Nanobody contacts with a helix and a strand of a UPF0102 protein

The site on the bacterial UPF0102 protein GYA72_05370 mixes charge with nonpolar surface. A helix bearing lysines and a glutamate lies beside a β-strand, with hydrophobic side chains from both close at hand. A binder has to cover the nonpolar atoms without stranding charged groups or backbone amides that would otherwise be satisfied by water.

Target sequence: MENKSKILTGKKGEKIAIEYLKKNGYHIKEINFRCPLGELDIVAREKKTIVFVEVKTRYSIKSGYPEQSVNFRKQRKLSQLAQWYMQKNKITEQSARFDVVAITLDKQCVDIKLIKNAFDFID

The starting binder is a nanobody (VHH) of 125 residues: DVQLVESGGGLVQPGGSLRLSCAASGRTDSIGAMGWFRQAPGKAREFVVAIVFDEILNDAVSLEGRFTISRDNAKNTVYLQINSLRPEDTAVYYCASLGGGRYSPETMRERADYWGQGTLVTVSS

Co-folded model of the target and the binder:
Amino acid sequence: MENKSKILTGKKGEKIAIEYLKKNGYHIKEINFRCPLGELDIVAREKKTIVFVEVKTRYSIKSGYPEQSVNFRKQRKLSQLAQWYMQKNKITEQSARFDVVAITLDKQCVDIKLIKNAFDFID
Amino acid sequence: DVQLVESGGGLVQPGGSLRLSCAASGRTDSIGAMGWFRQAPGKAREFVVAIVFDEILNDAVSLEGRFTISRDNAKNTVYLQINSLRPEDTAVYYCASLGGGRYSPETMRERADYWGQGTLVTVSS
Repeated sequence: MENKSKILTGKKGEKIAIEYLKKNGYHIKEINFRCPLGELDIVAREKKTIVFVEVKTRYSIKSGYPEQSVNFRKQRKLSQLAQWYMQKNKITEQSARFDVVAITLDKQCVDIKLIKNAFDFID
Repeated sequence: DVQLVESGGGLVQPGGSLRLSCAASGRTDSIGAMGWFRQAPGKAREFVVAIVFDEILNDAVSLEGRFTISRDNAKNTVYLQINSLRPEDTAVYYCASLGGGRYSPETMRERADYWGQGTLVTVSS
């Protein structure tokens, strides 16, 4: 498969995630936020909580869902990015958490799983 | 709650075209998928096509490219364009909606949250 197929899958996944989050009461604050430490897929707010959302997408013709867990190294990196974002934007009084949106796209299926509080901040 | 209202059915000649509409009202923010089923006299209700955001769900080659779904988010409305109509397309066409996060022809068939009243399409023979 060509790199164009993977890029298109990622763009579809992000679009689906944004729309799904909005329908679930999230307010989108950032999409693909970048800084020297890396990239945050989506920054959103649910009520008074700042939510950092990682989007995982897989295009599968056969049964198989994207791994929903985020490994420890990634969790630590996302924690650093989230803290950097909050410091930069002077966010000091709001709760924060990490969510994962896992999306499987198939010829005859769209499967969206929202996992709230997917992992804790790592100091 | 969600209410679904179909319109656009009627009598058409073979080879003709028809466009059905399904307008959703109420708590439309809970809708993930909207789609079309049909039921011919004496037959089981059959999945036609559905749309989930911008993704189209088909059930194999039964469509032959004659059935096209689209939506207008501003009006909370989905459309079914039916081209090259055949007598076998005569049926009551139903709109259905499904919330949650798992969408397929099977989940639409088995777990649709809301159904419209149906609109009759008759293709003369």

Numbering is sequential along each chain and follows no antibody scheme. All structures, and all judgments of whether binding rises, falls or holds, are computed rather than measured.

In the starting model, the nanobody's CDR2 loop spans the target helix (Lys12 to Lys23) and the stretch from Gln108 to Ile112. CDR3 forms backbone hydrogen bonds with the target strand, and Ile31 of CDR1 reaches target Lys23. Each candidate is built on, and compared with, the best design so far, called the reference.

1. The candidate has phenylalanine in place of Tyr103, a CDR3 residue that lies against target Val110 and shares a backbone hydrogen bond with it. Predicted binding is weaker. Phenylalanine retains both interactions, so the contacts do not explain the loss, although the only chemical difference is the missing hydroxyl.

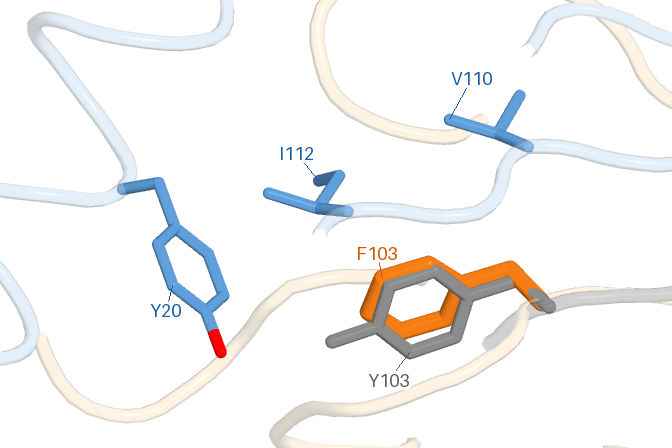
Phenylalanine in place of Tyr103, near target Tyr20, Val110 and Ile112, with the old side chain in gray, the new one in orange and target residues in blue. In every panel, a dashed line is a polar contact in that particular model; the text counts only contacts that most of the models share.

2. Valine stands in place of Ile31, and threonine in place of Leu57. Ile31 makes a backbone hydrogen bond to target Lys23, while Leu57 in CDR2 covers target Gln108 and Cys109. The pair is predicted to destabilize the complex greatly, and no reliable binding geometry emerges. Both side chains shrink, and threonine may be too short and polar to do the work of leucine, but either substitution could be responsible.

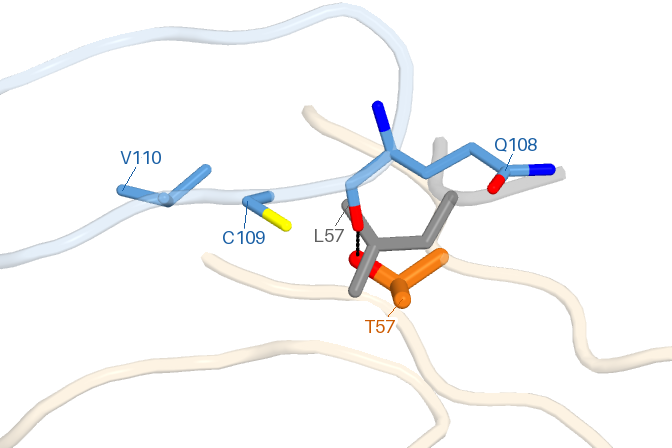
Threonine in place of Leu57, with target Gln108, Cys109 and Val110.

3. Here leucine takes the place of Ile56 in CDR2, and isoleucine that of Gly100 in CDR3. The old residues only graze the target, at Lys107 and Tyr20 respectively. The modelled interaction gets far weaker, and the nanobody cannot be placed with confidence. A bulky, branched residue may not suit the space or backbone shape available to glycine, though its effect is not separated from that of Leu56.

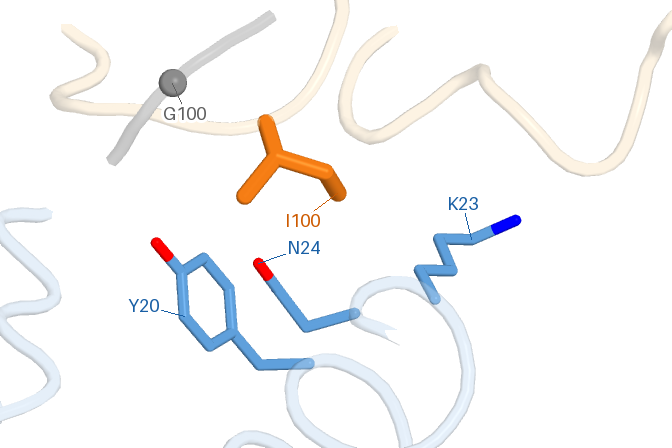
Isoleucine in place of Gly100, with target Tyr20, Lys23 and Asn24.

4. This candidate combines isoleucine in place of Phe53 with glycine in place of Tyr103. Phe53 in CDR2 rests against target Ile16, Glu19, Tyr20, Lys23 and Ile112, and Tyr103 holds the strand at Val110. It is expected to be a much weaker binder, and its position on the target is uncertain. Glycine removes the ring over Val110 and could loosen the backbone that pairs with the strand. The result says little about isoleucine at 53 alone.

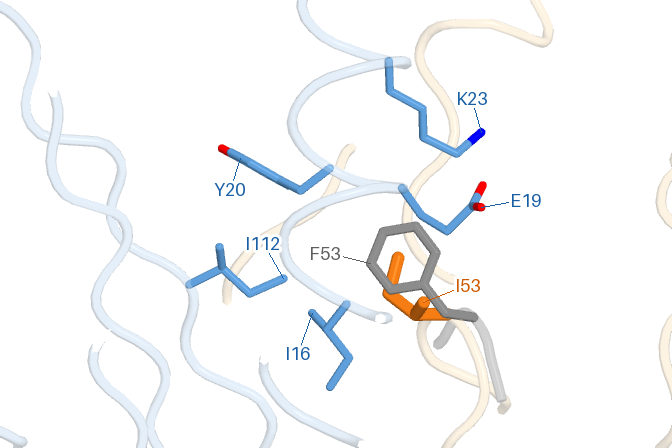
Isoleucine in place of Phe53, laid onto the earlier design's pose, with target Ile16, Glu19, Tyr20, Lys23 and Ile112.

5. Two CDR2 residues change, with threonine in place of Asp54 and serine in place of Asn58. Asp54 forms a salt bridge with target Lys15, and Asn58 brushes target Lys107 and Gln108. Predicted binding is about the same, so the reference stays. Thr54 only skims the helix and Phe53 loses its contact with target Ile16, while Ser58 gains a backbone hydrogen bond to target Gln108. The gain may offset the losses, or the salt bridge may be worth little, as is common for ion pairs exposed to water.

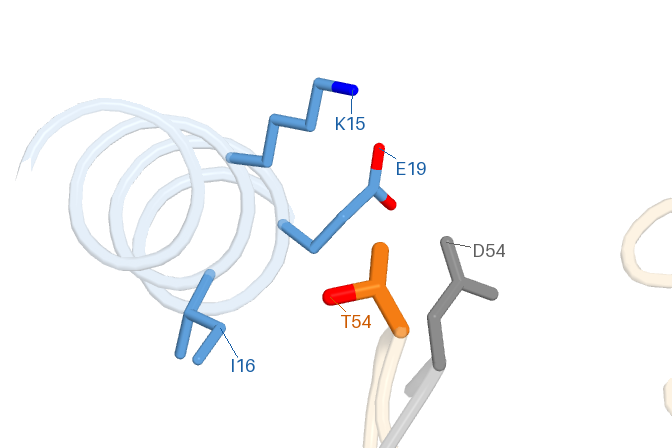
Threonine in place of Asp54, with target Lys15, Ile16 and Glu19.

6. Asparagine goes in place of Pro105, the CDR3 residue that sits against target Gln108. This is predicted to destabilize the complex. Asn105 hardly reaches Gln108, and although the nanobody's Ser104 now meets target Cys109, Tyr103 no longer packs against target Val110. Proline restricts backbone rotation, so it may be holding its neighbours in position along the strand.

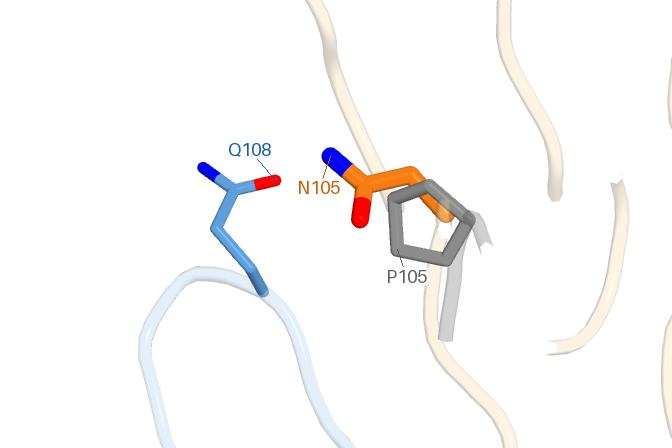
Asparagine in place of Pro105, with target Gln108.

7. The substitutions are aspartate in place of Asn58 and threonine in place of Arg102. Asn58 lies at the fringe of target Lys107 and Gln108, whereas Arg102 in CDR3 leans on target Asp111 and forms a salt bridge with it. The modelled interaction gets weaker. With no dependable structure to inspect, the cause remains open: the candidate gives up an ion pair and also adds a negative charge elsewhere.

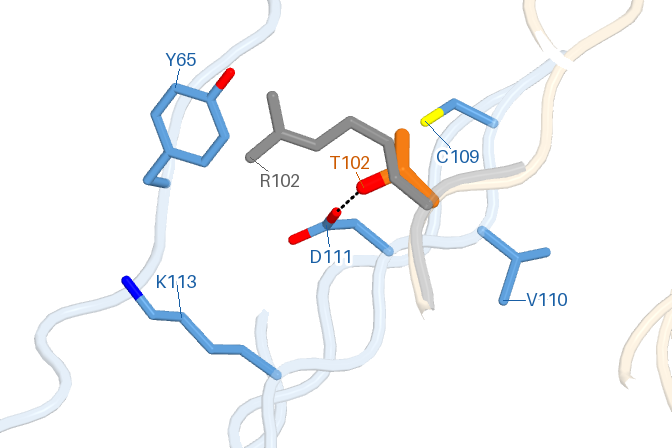
Threonine in place of Arg102, with target residues including Cys109, Asp111 and Lys113.

8. Histidine is put in place of Glu55 in CDR2, and tyrosine in place of Arg102. Glu55 touches target Lys12 and Val110 and is salt-bridged to the lysine, and Arg102 pairs with target Asp111. Predicted binding is stronger, and this candidate becomes the reference. His55 lies against target Lys12, Leu105, Asp106 and Val110, with hydrogen bonds to Lys12 and the Asp106 backbone. Tyr102 covers target Cys109 and Asp111, and the nanobody's Asp29 gains a backbone hydrogen bond to target Lys23. Broader packing by the rings plausibly outweighs the lost salt bridges, but neither substitution can be credited alone.

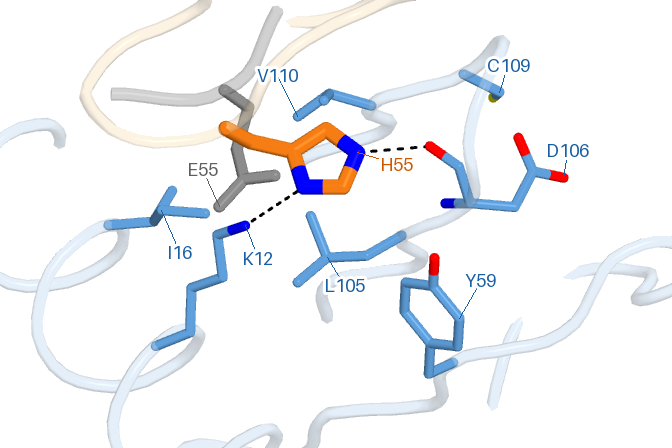
Histidine in place of Glu55, with target residues including Lys12, Leu105, Asp106 and Val110.

9. The candidate carries serine in place of Gly101, a CDR3 residue whose backbone is hydrogen-bonded to that of target Ile112. The substitution is predicted to stabilize the complex and is carried forward. Serine preserves the backbone bond and adds side-chain contact with target Tyr20 and Ile112. It probably fills a small gap between helix and strand, and may also make the loop less flexible.

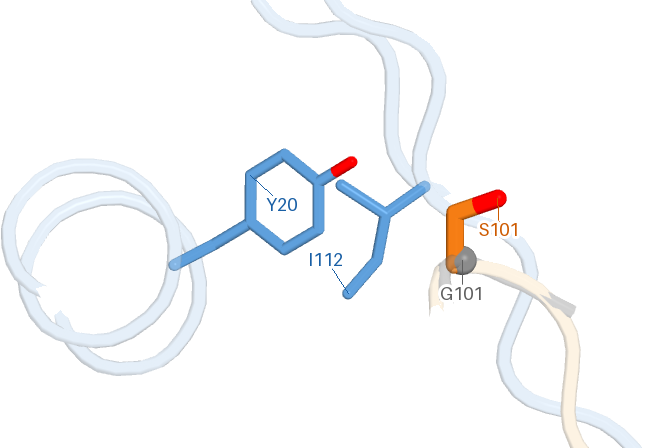
Serine in place of Gly101, with target Tyr20 and Ile112.

10. Valine in place of Phe53 is paired with glutamate in place of Asn58. In the current reference, Phe53 contacts target Ile16, Glu19, Lys23 and Ile112, and Asn58 shares a backbone hydrogen bond with target Lys107. This candidate is expected to be a stronger binder and is the new reference. Val53 sits against target Lys15, Ile16 and Glu19, and Glu58 keeps the backbone bond, while Asp29 loses its bond to target Lys23. The compact valine may fit the helix more comfortably, or glutamate may benefit from the nearby lysine, although no salt bridge appears there.

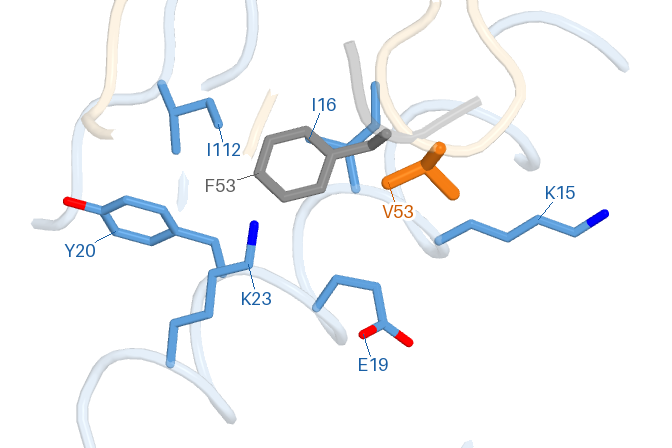
Valine in place of Phe53, with target Lys15, Ile16, Glu19, Tyr20, Lys23 and Ile112.

11. Phenylalanine now stands in place of Val53, and lysine in place of Glu58. Valine touches target Lys15, Ile16 and Glu19, and glutamate is bonded through its backbone to target Lys107. Predicted binding is weaker. The ring spreads over target Ile16, Glu19, Tyr20, Lys23 and Ile112, and Lys58 retains the backbone bond. Asp54 gains packing against target Lys15 and His55 a hydrogen bond to target Lys12, but the nanobody's Asp59 loses its hydrogen bond to target Gln108. Wider contact is therefore no guarantee. The ring may fit less well, or Lys58 may be repelled by target Lys107.

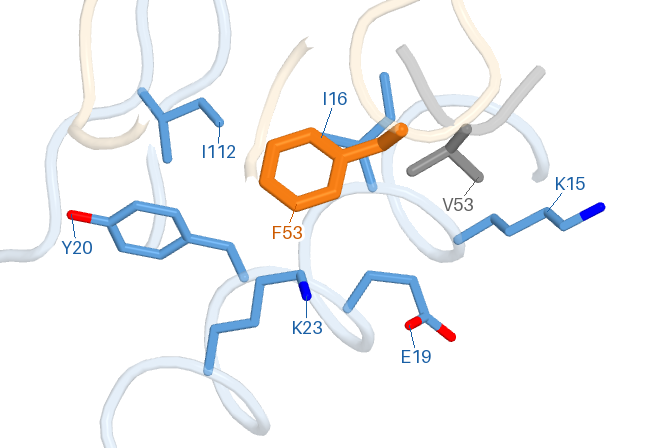
Phenylalanine in place of Val53, with target Lys15, Ile16, Glu19, Tyr20, Lys23 and Ile112.

12. This candidate has glutamate in place of Asp29 in CDR1 and serine in place of Val52 in CDR2. Asp29 makes only glancing contact with target Lys23, while Val52 presses against target Val110. The modelled interaction gets much weaker, with no trustworthy placement of the nanobody. Loss of the hydrophobic contact between the valines is the likelier cause, though an effect of Glu29 cannot be excluded.

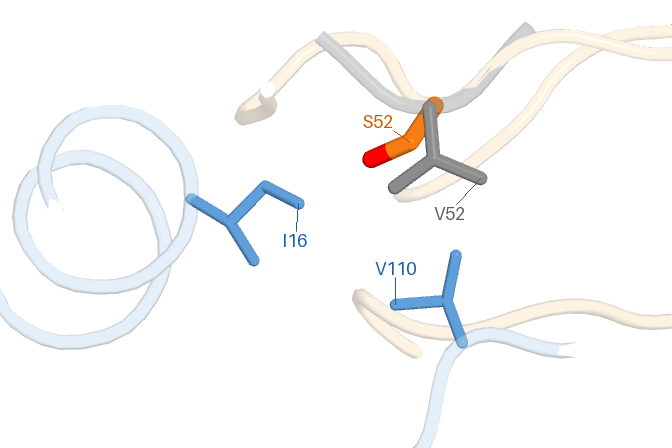
Serine in place of Val52, laid onto the earlier design's pose, with target Ile16 and Val110.

13. Glutamine takes the place of Glu58, whose backbone pairs with that of target Lys107. Predicted binding is essentially unchanged, and the reference keeps glutamate. The backbone bond persists, so the negative charge seems dispensable. This hints that valine mattered in candidate 10, without proving it.

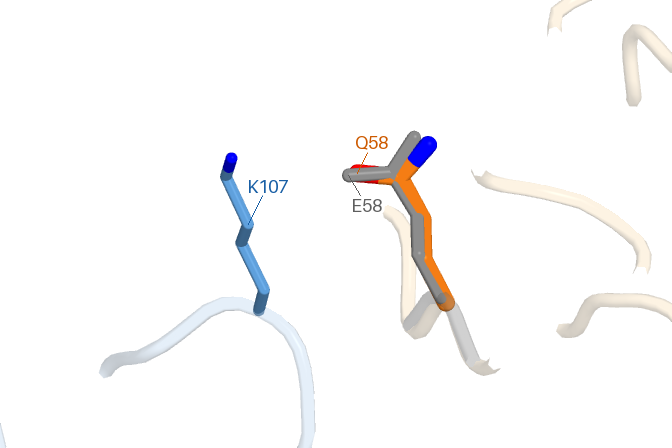
Glutamine in place of Glu58, with target Lys107.

14. Leucine is tried in place of Pro105, which contacts target Gln108. The result is expected to be a weaker binder. Leucine still reaches Gln108, but hydrogen bonds shift elsewhere: target Lys23 loses the nanobody's Ile31 as a partner and gains Gly100 and Tyr103, and Asp59 lets go of target Gln108. Since both a polar and a nonpolar replacement fall short, proline's control of loop shape is probably what counts.

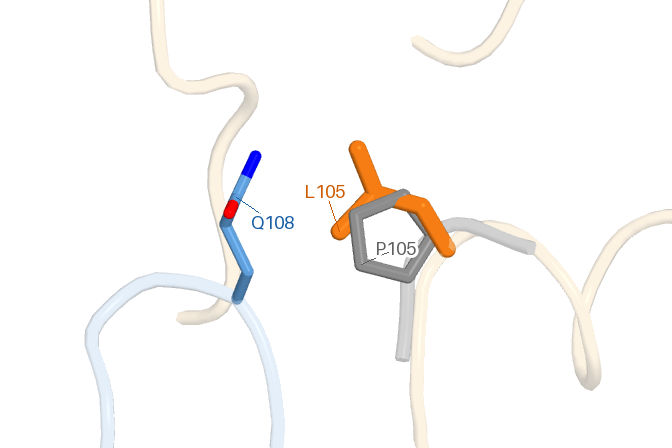
Leucine in place of Pro105, with target Gln108.

15. Alanine in place of Val52 comes with serine in place of Asp59, both in CDR2. Val52 lies on target Val110, and Asp59 is hydrogen-bonded to target Gln108. Together they are predicted to destabilize the complex severely, and the binding geometry becomes unreliable. As in candidate 12, a smaller residue at 52 accompanies a large loss, which suggests that valine's bulk is needed. Shortening residue 59 may contribute too.

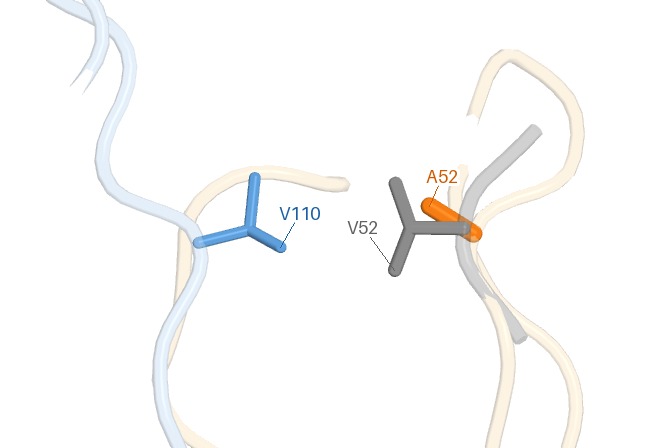
Alanine in place of Val52, laid onto the earlier design's pose, with target Val110.

16. The candidate has valine in place of Tyr102, whose ring covers target Cys109 and Asp111. The modelled interaction holds about steady, and tyrosine stays in the reference. Valine makes only slight contact with target Val110 and Asp111, so the ring's packing appears to add little. That points toward His55 as a source of the gain in candidate 8, although histidine is never introduced alone.

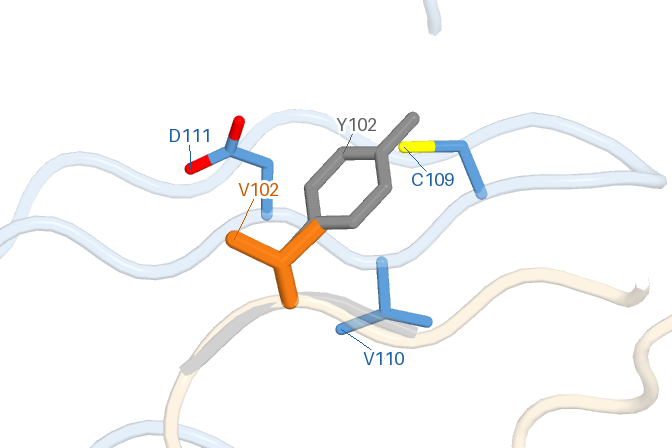
Valine in place of Tyr102, with target Cys109, Val110 and Asp111.

The best design overall is candidate 10, which differs from the start by Val53, His55, Glu58, Ser101 and Tyr102. Its predicted binding is far stronger than that of the starting nanobody, and its interface is modelled with confidence.

Final sequence: DVQLVESGGGLVQPGGSLRLSCAASGRTDSIGAMGWFRQAPGKAREFVVAIVVDHILEDAVSLEGRFTISRDNAKNTVYLQINSLRPEDTAVYYCASLGGSYYSPETMRERADYWGQGTLVTVSS

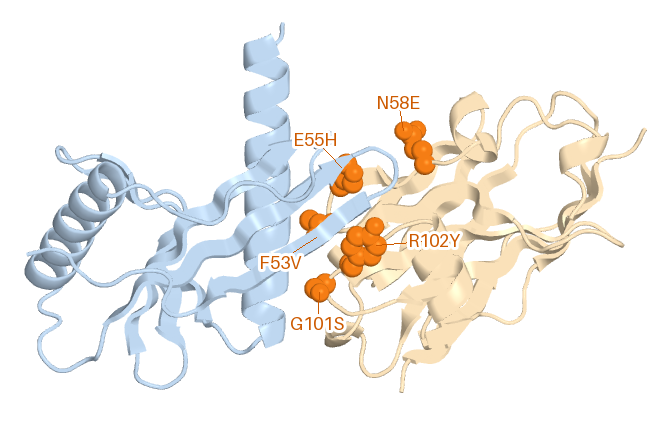
The whole final complex, with the target in pale blue, the binder in pale orange and the side chains that differ from the start as orange spheres.

The predictions favor a binder that pairs its backbone with the target strand and fits closely around target Val110. In CDR3, nanobody positions 101 and 103 bond to target Ile112 and Val110, with serine preferred to glycine at 101, tyrosine to phenylalanine at 103, and proline to asparagine or leucine at 105. In CDR2, the favored arrangement has Val52 on target Val110, a compact Val53 on the helix, His55 reaching target Leu105 and the Asp106 backbone, and Leu57 and Asp59 at target Gln108. These CDR2 preferences are less certain, because they rest on paired substitutions.

Charge appears to matter less than fit. The starting salt bridges can be given up in suitable combinations, position 58 accepts glutamate or glutamine, and position 102 accepts tyrosine or valine. The predictions argue against replacing Pro105 or Tyr103 and, more tentatively, against shrinking Val52 or Leu57, adding bulk at Gly100, or combining phenylalanine at 53 with lysine at 58.